# Mutating a nanobody against a Bacillota pre-16S rRNA nuclease

The surface this nanobody covers is built from helices near the target's C-terminus, together with loops and a short strand from its N-terminal part. It mixes hydrophobic, polar and charged side chains. The target is a putative pre-16S rRNA nuclease from Bacillota, possibly one domain of the full protein. All structures and binding effects here are model predictions, not experimental findings.

Target sequence: MQRKMGIDYGDKRIGIALTDALCIISSPYEVYQNKGIDDAISHIASLVKEYNVCEIAMGLPVNMDGTEGERAILHREIGEKIAIQTGVKVFYIDERLTSAEAEEILISSGVRREKRKELIDKISAQIILQTHIESKRGL

Starting nanobody (VHH): EVQLVESGGGLVQAGESLRLSCAASGSTSGIVIMGWYRQPPGKQREGVAAIFSRGRTSYAESVKGRFAISKANAKNTVYLQMNSLRPEDTAVYYCKVQQGLINYWGQGTQVTVSS

This is the structural model for those sequences.
């Protein structure tokens, strides 16, 4: 059974989410400490193999006006390296409001401020992945 | 804690409709996702439909166009409208609510679709 993966790439932390085996509902999976791009790609590739991942949704940090700056270009480069190393297609998901939504959820649930940083990354990855699933097109 | 009450299951003929309800009570802030899973006879539980806190939805391919998930925010209730039911939709249907990182499950309601 194949799964889909969501990635919220950050300089310090990488949020990872996976779907169920029927690729319908996303769940948070992991926050990985980012030790550099090559290490991050190797870790992601190992999870792709372990969980038989068939598609990857990667957050794209576009500017609020919709233009792509240096961070968005970097994320596209990282996503393309992942695609080459894994053979899995990477889809890019506009994440302009994703972190704000994740933080709203955690504040509302009473999560202490110190714990929110790690949990935000997981829920952001979950939201990225769920947005991709909802778009209906993964080709 | 969140407590879930499911209702609306039953026996229907193929082609008919049912509406499932799941009311969440207790502390209901911080809900990430509300959704429906089902367990067909002799099979594993599978996702059916989900609705995110901001109203985004997802559906299993087998139910797209026939099932609709919706949410009544004031009542913290999620609904699953099931139209054009088929015998293969026969299952125990479970409500699931994710609050923060904690998942809560209902006890399930039987849906049986006769041919």
């Amino acid at each position: 059974m194949q799964r889909k993966m969501g990635i919220d790439y950050g300089d310090k932390r990488i949020g990872i989410a996976l779907t169920d085996a029927l690729c319908i509902i996303s769940s948070p999976y992991e926050v990985y400490q980012n030790k550099g791009i090559d290490d991050a790609i190797s870790h992601i590739a190992s999870l792709v193999k372990e969980y038989n991942v068939c598609e990857i949704a990667m957050g794209l940090p576009v500017n609020m006006d919709g233009t792509e700056g240096e961070r968005a270009i970097l994320h596209r480069e990282i996503g393309e390296k992942i695609a080459i190393q894994t053979g899995v297609k990477v889809f890019y998901i506009d994440e302009r409001l994703t972190s704000a939504e994740a933080e709203e959820i955690l504040i509302s649930s009473g999560v202490r401020r110190e714990k929110r940083k790690e949990l935000i990354d997981k829920i952001s990855a979950q939201i990225i992945l769920q947005t991709h699933i909802e778009s209906k097109r993964g080709l | 804690e969140v407590q879930l009450v499911e209702s609306g299951g039953g026996l229907v003929q193929a082609g008919e409709s049912l509406r499932l309800s799941c009311a969440a009570s207790g502390s209901t802030s911080g809900i990430v996702i509300m959704g429906w899973y089902r367990q067909p006879p002799g099979k594993q539980r599978e996702g059916v439909a989900a609705i995110f806190s901001r109203g985004r939805t997802s559906y299993a391919e087998s139910v797209k166009g026939r099932f609709a998930i919706s949410k009544a925010n004031a009542k913290n209730t999620v609904y699953l409208q099931m139209n054009s039911l088929r015998p293969e939709d026969t299952a125990v249907y479970y409500c699931k609510v994710q609050q923060g990182l904690i998942n809560y499950w209902g006890q399930g309601t039987q849906v049986t679709v006769s041919s």

Residues are numbered sequentially along each chain, not by an antibody scheme. Mutations are always in the binder, and each mutant is built on and compared with the working design, the best one so far.

## I33R/F52I/R56Y/L101I

These mutations touch all three CDRs. The starting nanobody has no reliable placement on the target, so the old residues have no known partners. Computed binding goes down. The mutant cannot be placed reliably either, and no contacts explain the drop.

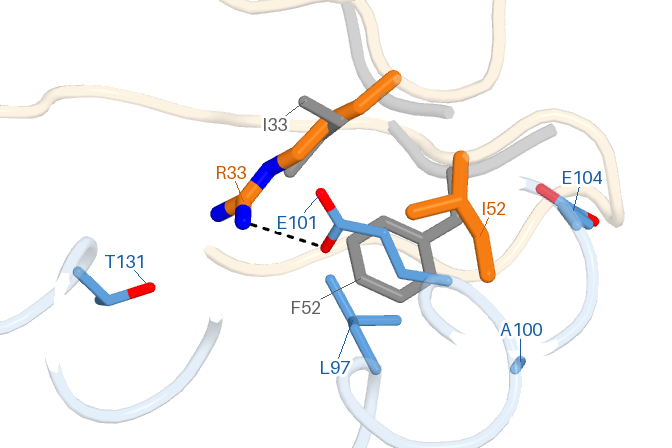
I33R and F52I near target E101 and E104, with the old binder laid onto the new pose (old side chains gray, new ones orange, target residues blue). In every panel, a dashed line is a polar contact in that particular model; some don't hold up in repeat predictions, and the text doesn't count them.

## G30T/F52H/R56T/S58F

CDR1 gives up a glycine, and CDR2 changes at three positions, all without known partners. This mutant is predicted to bind worse, and its pose stays uncertain.

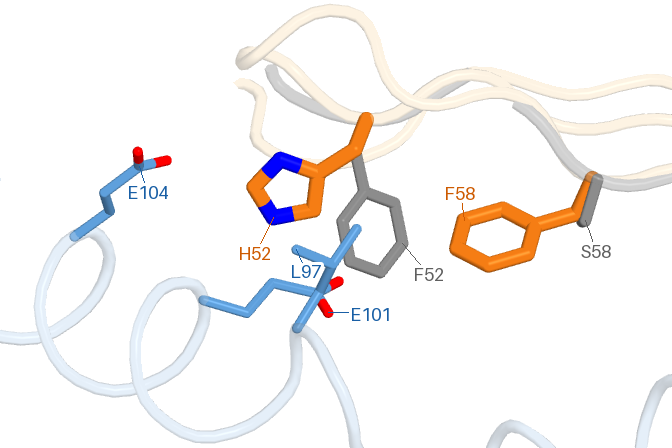
F52H and S58F near target L97, E101 and E104, with the old binder laid onto the new pose.

## R54N/R56N/S58Q/L101Q

Neutral amides replace two arginines and a serine in CDR2 and a leucine in CDR3, again with no contacts to go on. Predicted binding is weaker. No dependable interface emerges to show why.

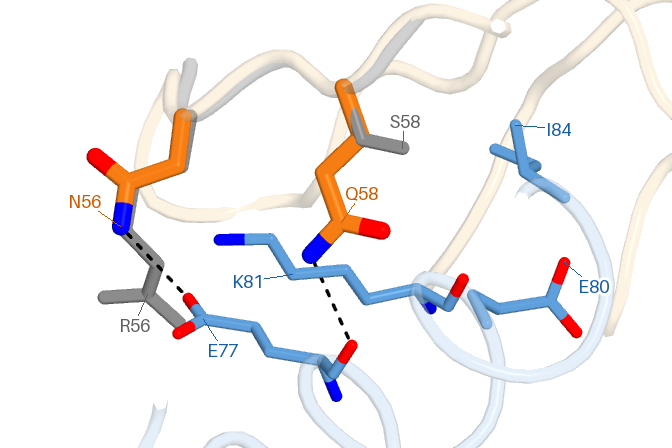
S58Q and R56N near target E77, E80, K81 and I84, with the old binder laid onto the new pose.

## S29T/R56E

S29T adds a methyl group in CDR1, and R56E reverses a charge in CDR2. Neither old residue has an established partner. The pair is predicted to be harmful, and the binder's position remains unresolved.

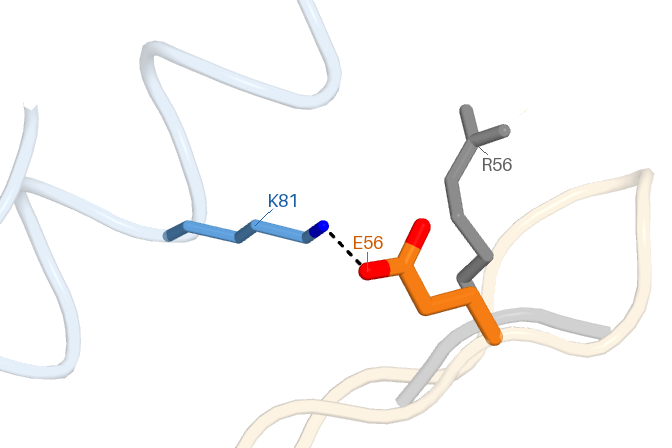
R56E near target K81, with the old binder laid onto the new pose.

## V32I/R56S/Q98E/L101F

Hydrophobic side chains grow at 32 and 101, an arginine is lost and an acid is added, all at positions with unknown contacts. Computed binding goes down, still without a trustworthy pose. Every mutant so far replaces R56, but never alone, so it cannot be singled out.

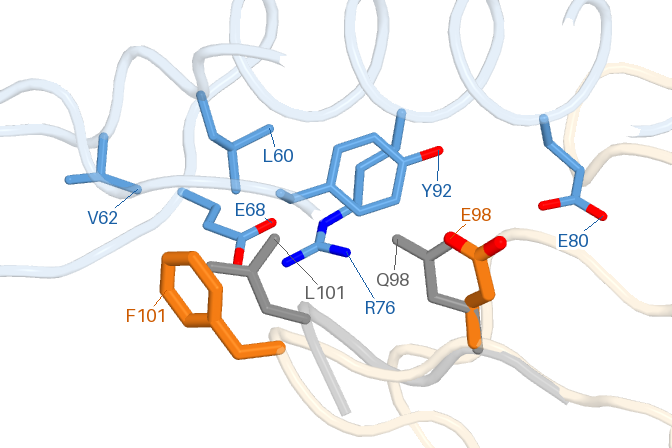
L101F and Q98E near target L60, V62, R76 and Y92, with the old binder laid onto the new pose.

## R54S

A long, positive CDR2 side chain with no assignable contact becomes a small, polar one. The mutant is predicted to bind better and becomes the working design. The nanobody now has a well-defined pose, with S54 resting against target E104. Arginine might seem the natural partner for that acid, but its bulk plausibly keeps CDR2 from settling against the helix.

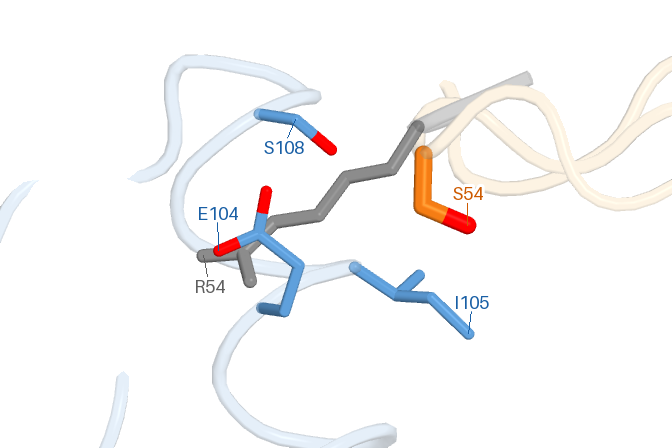
R54S with target E104, I105 and S108.

## S53Y/S58R

Binder S53 hydrogen-bonds to the backbone of target I105 and lies against S108 and S109. Binder S58 hydrogen-bonds to target Q130 and E134. Predicted binding is much weaker, and the defined pose is lost. Tyrosine may be too large for a position so close to the helix backbone, though the arginine could also be responsible.

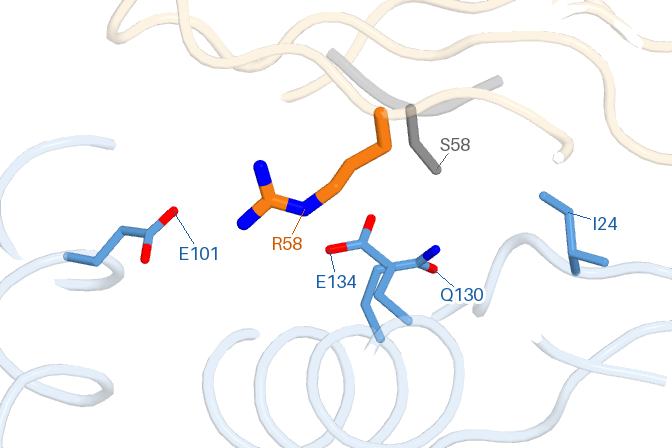
S58R with target I24, E101, Q130 and E134.

## S29D/V32L/K96Q/Q98V

In CDR1, S29 hydrogen-bonds to the backbone of target G110, and V32 touches target I105. In CDR3, K96 hydrogen-bonds to target S27, while Q98 meets target P28 and hydrogen-bonds to Q126. The set is predicted to be harmful. The pose becomes uncertain, perhaps because several polar contacts are disturbed together; valine, for one, has no side-chain group to bond with Q126.

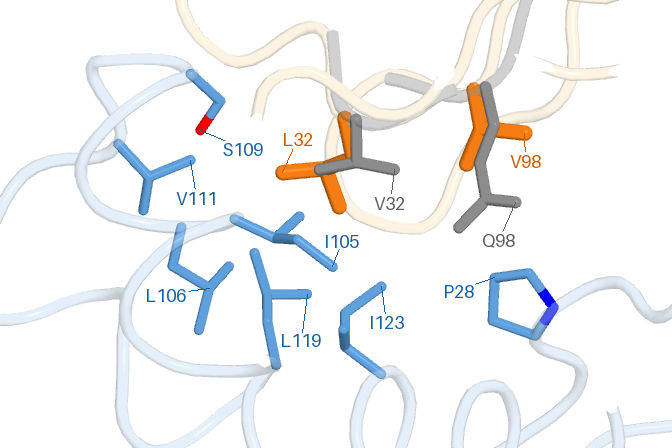
V32L and Q98V with target P28, I105, L106 and I123.

## G100L

G100 in CDR3 only grazes target L119 and I123. Leucine here is predicted to be harmless, with binding about the same, and is not kept. It does settle against L119, but binder Q44 loses target M1, and the backbone of binder Y59 loses its hydrogen bond to target R137. The local gain may be offset by these distant losses.

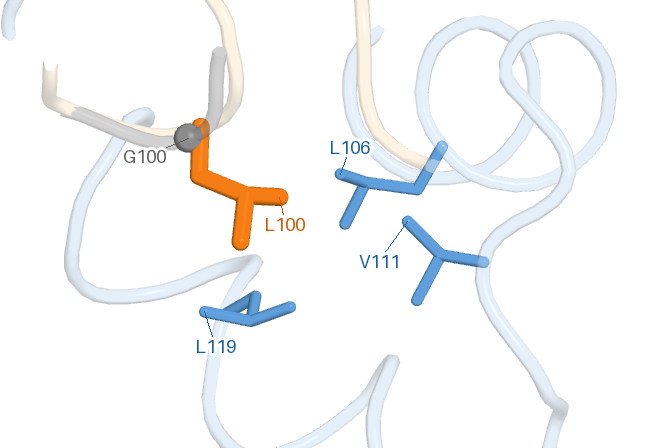
G100L with target L106, V111 and L119.

## S53G/S58Y/Q98A/L101D

Binder S53, S58 and Q98 hydrogen-bond to the target's I105 backbone, Q130/E134 and Q126, respectively. Binder L101 lies against target P28 and K122. Computed binding goes down sharply, and the model no longer settles on a pose. Stripping the side chains at 53 and 98 and putting a charge beside P28 could each cost packing, and the effect of S58Y cannot be separated from these.

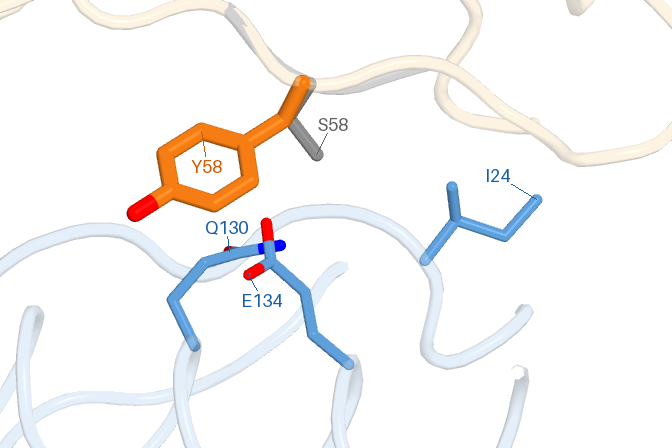
S58Y with target I24, Q130 and E134.

## F52W/S53A

Binder F52 sits between target I105 and Q130, next to S53 with its hydrogen bond to the I105 backbone. This pair is predicted to bind far better, and both mutations join the working design. W52 keeps the old contacts and also reaches target Q126 and I127. A53 gives up the hydrogen bond but stays against I105, S108 and S109. The larger ring probably fills the space between the helices more completely, although neither mutation is tested alone.

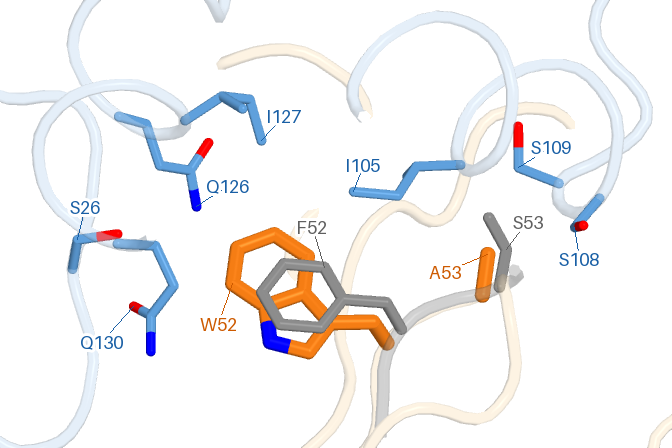
F52W and S53A with target I105, S108, S109, Q126, I127 and Q130.

## Q98E/L101F

Both CDR3 residues touch target P28; Q98 also hydrogen-bonds to target Q126, and L101 leans on K122. Predicted binding is far weaker. E98 keeps the old contacts and adds a salt bridge to K122, while F101 leaves P28 for L119 and stays on K122. Elsewhere, binder V32 gains target I123, R56 gains E101 and the G100 backbone bonds to K122, while A53 loses I105. The contacts do not explain so large a drop, a reminder that added contacts need not improve predicted binding.

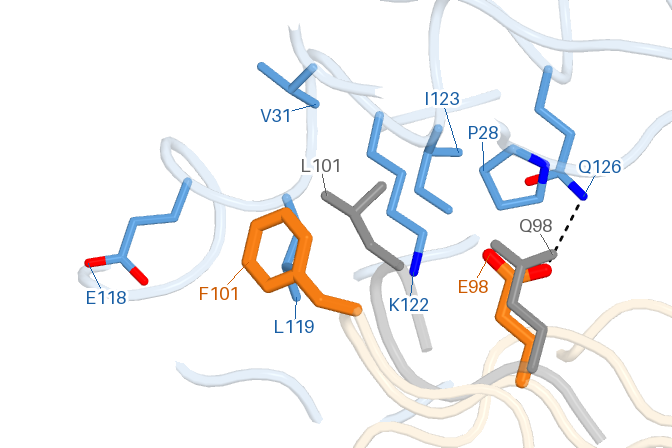
Q98E and L101F with target P28, L119, K122 and Q126.

## G30N/S58I/Q98E/L101Y

Binder G30 shares a backbone hydrogen bond with target S109, and S58 now hydrogen-bonds only to target E134. Q98 and L101 sit on P28 as before, reaching Q126 and K122, respectively. Computed binding goes up by a large margin, and all four mutations are carried forward.

N30 keeps the backbone bond and adds contact with target V111. I58 trades the hydrogen bond for packing against target I24 and Q130, which plausibly suits a partly hydrophobic spot. E98 and Y101 retain their predecessors' contacts. Binder S29 loses its bond to target G110, and A53 loses I105. Q98E is shared with the previous mutant, so the contrast points to positions 30, 58 and 101, without isolating any of them.

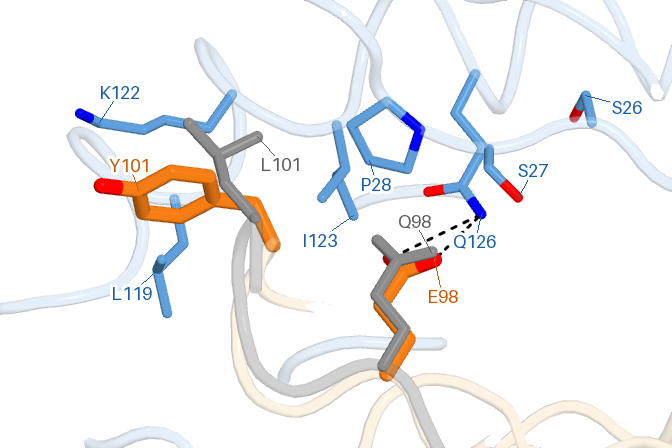
L101Y and Q98E with target S27, P28, K122 and Q126.

## S54T/K96G

Binder S54 touches target E104, and K96 hydrogen-bonds to target S27. The mutant is predicted to bind much worse. T54 keeps E104 and adds I105, but G96 makes no lasting contact, and binder Y59 loses its backbone bond to target R137. Removing the lysine is the likelier cause, though crowding by threonine cannot be excluded.

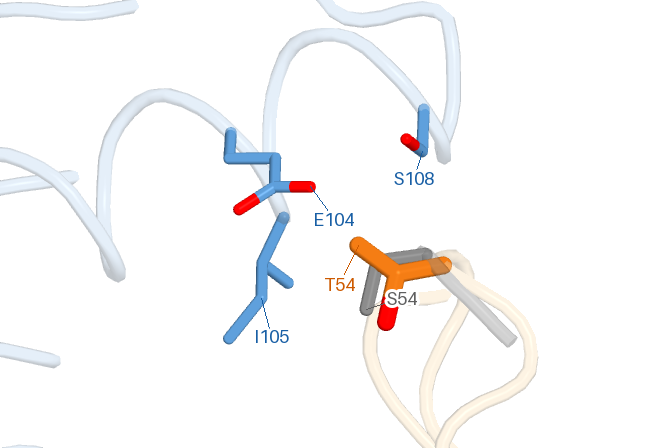
S54T with target E104, I105 and S108.

## A50I

A50 in CDR2 rests on target I25. This single mutation is predicted to be very harmful, and the binder can no longer be placed with confidence. Isoleucine matches its partner chemically, but there is probably too little room for a branched side chain.

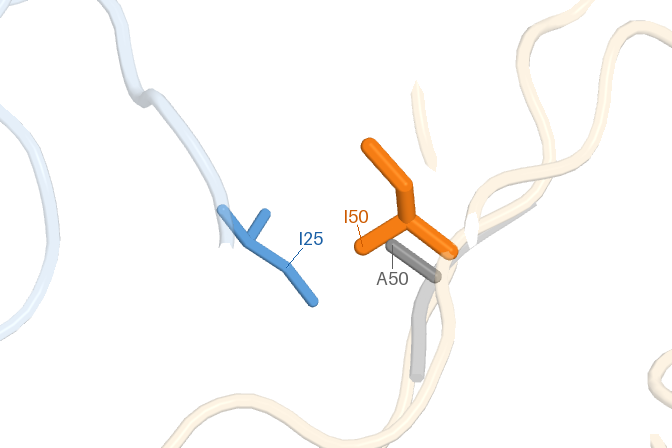
A50I with target I25.

## G100R/Y101P

Binder G100 lightly brushes target L119 and I123, and Y101 lies against P28 and K122. Computed binding goes down steeply, leaving no reliable pose. Proline removes the aromatic ring and restricts the CDR3 backbone, while arginine brings positive charge near target K122. Either could unsettle the loop.

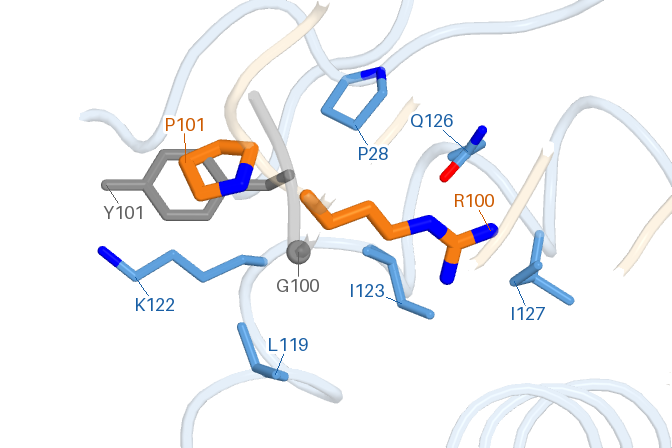
Y101P and G100R with target P28, L119, K122 and I123, the mutant laid onto the earlier design's pose.

## The resulting design

The best design overall is G30N/F52W/S53A/R54S/S58I/Q98E/L101Y. It is predicted to bind far better than the start, with a confidently modelled interface.

Final sequence: EVQLVESGGGLVQAGESLRLSCAASGSTSNIVIMGWYRQPPGKQREGVAAIWASGRTIYAESVKGRFAISKANAKNTVYLQMNSLRPEDTAVYYCKVEQGYINYWGQGTQVTVSS

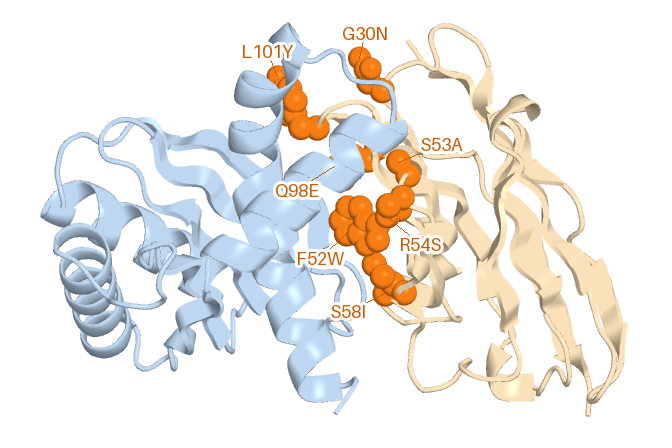
The whole final complex, with the target pale blue, the binder pale orange and side chains that differ from the start as orange spheres.

## What this target wants from a binder

The predictions favor a CDR2 that pairs large contact residues with small neighbors. Tryptophan at 52 spans target I105, Q126, I127 and Q130, and isoleucine at 58 covers I24 and Q130. Small side chains suit the rest: alanine at 50 against target I25, alanine at 53 against S108 and S109, and serine at 54 against E104. Only the preferences at 50 and 54 rest on single mutations.

In CDR3, the favored combination has lysine at 96 bonding to target S27, glutamate at 98 bonding to Q126, and tyrosine at 101 against P28 and K122. CDR1 contributes N30 at target S109 and V111, and V32 at I105. Binder R56 and E61 form salt bridges with target E101 and R137, while framework residues Y37, Q44, E46, G47 and A60 meet the target's N-terminal loops. These are reasonable to preserve, though the framework contacts are untested, as is the possible repulsion between binder K64 and target R137.

The predictions argue against isoleucine at 50 and arginine at 54. Less certainly, since the mutations come in groups, they also disfavor a large ring at 53, loss of K96, and proline or aspartate at 101.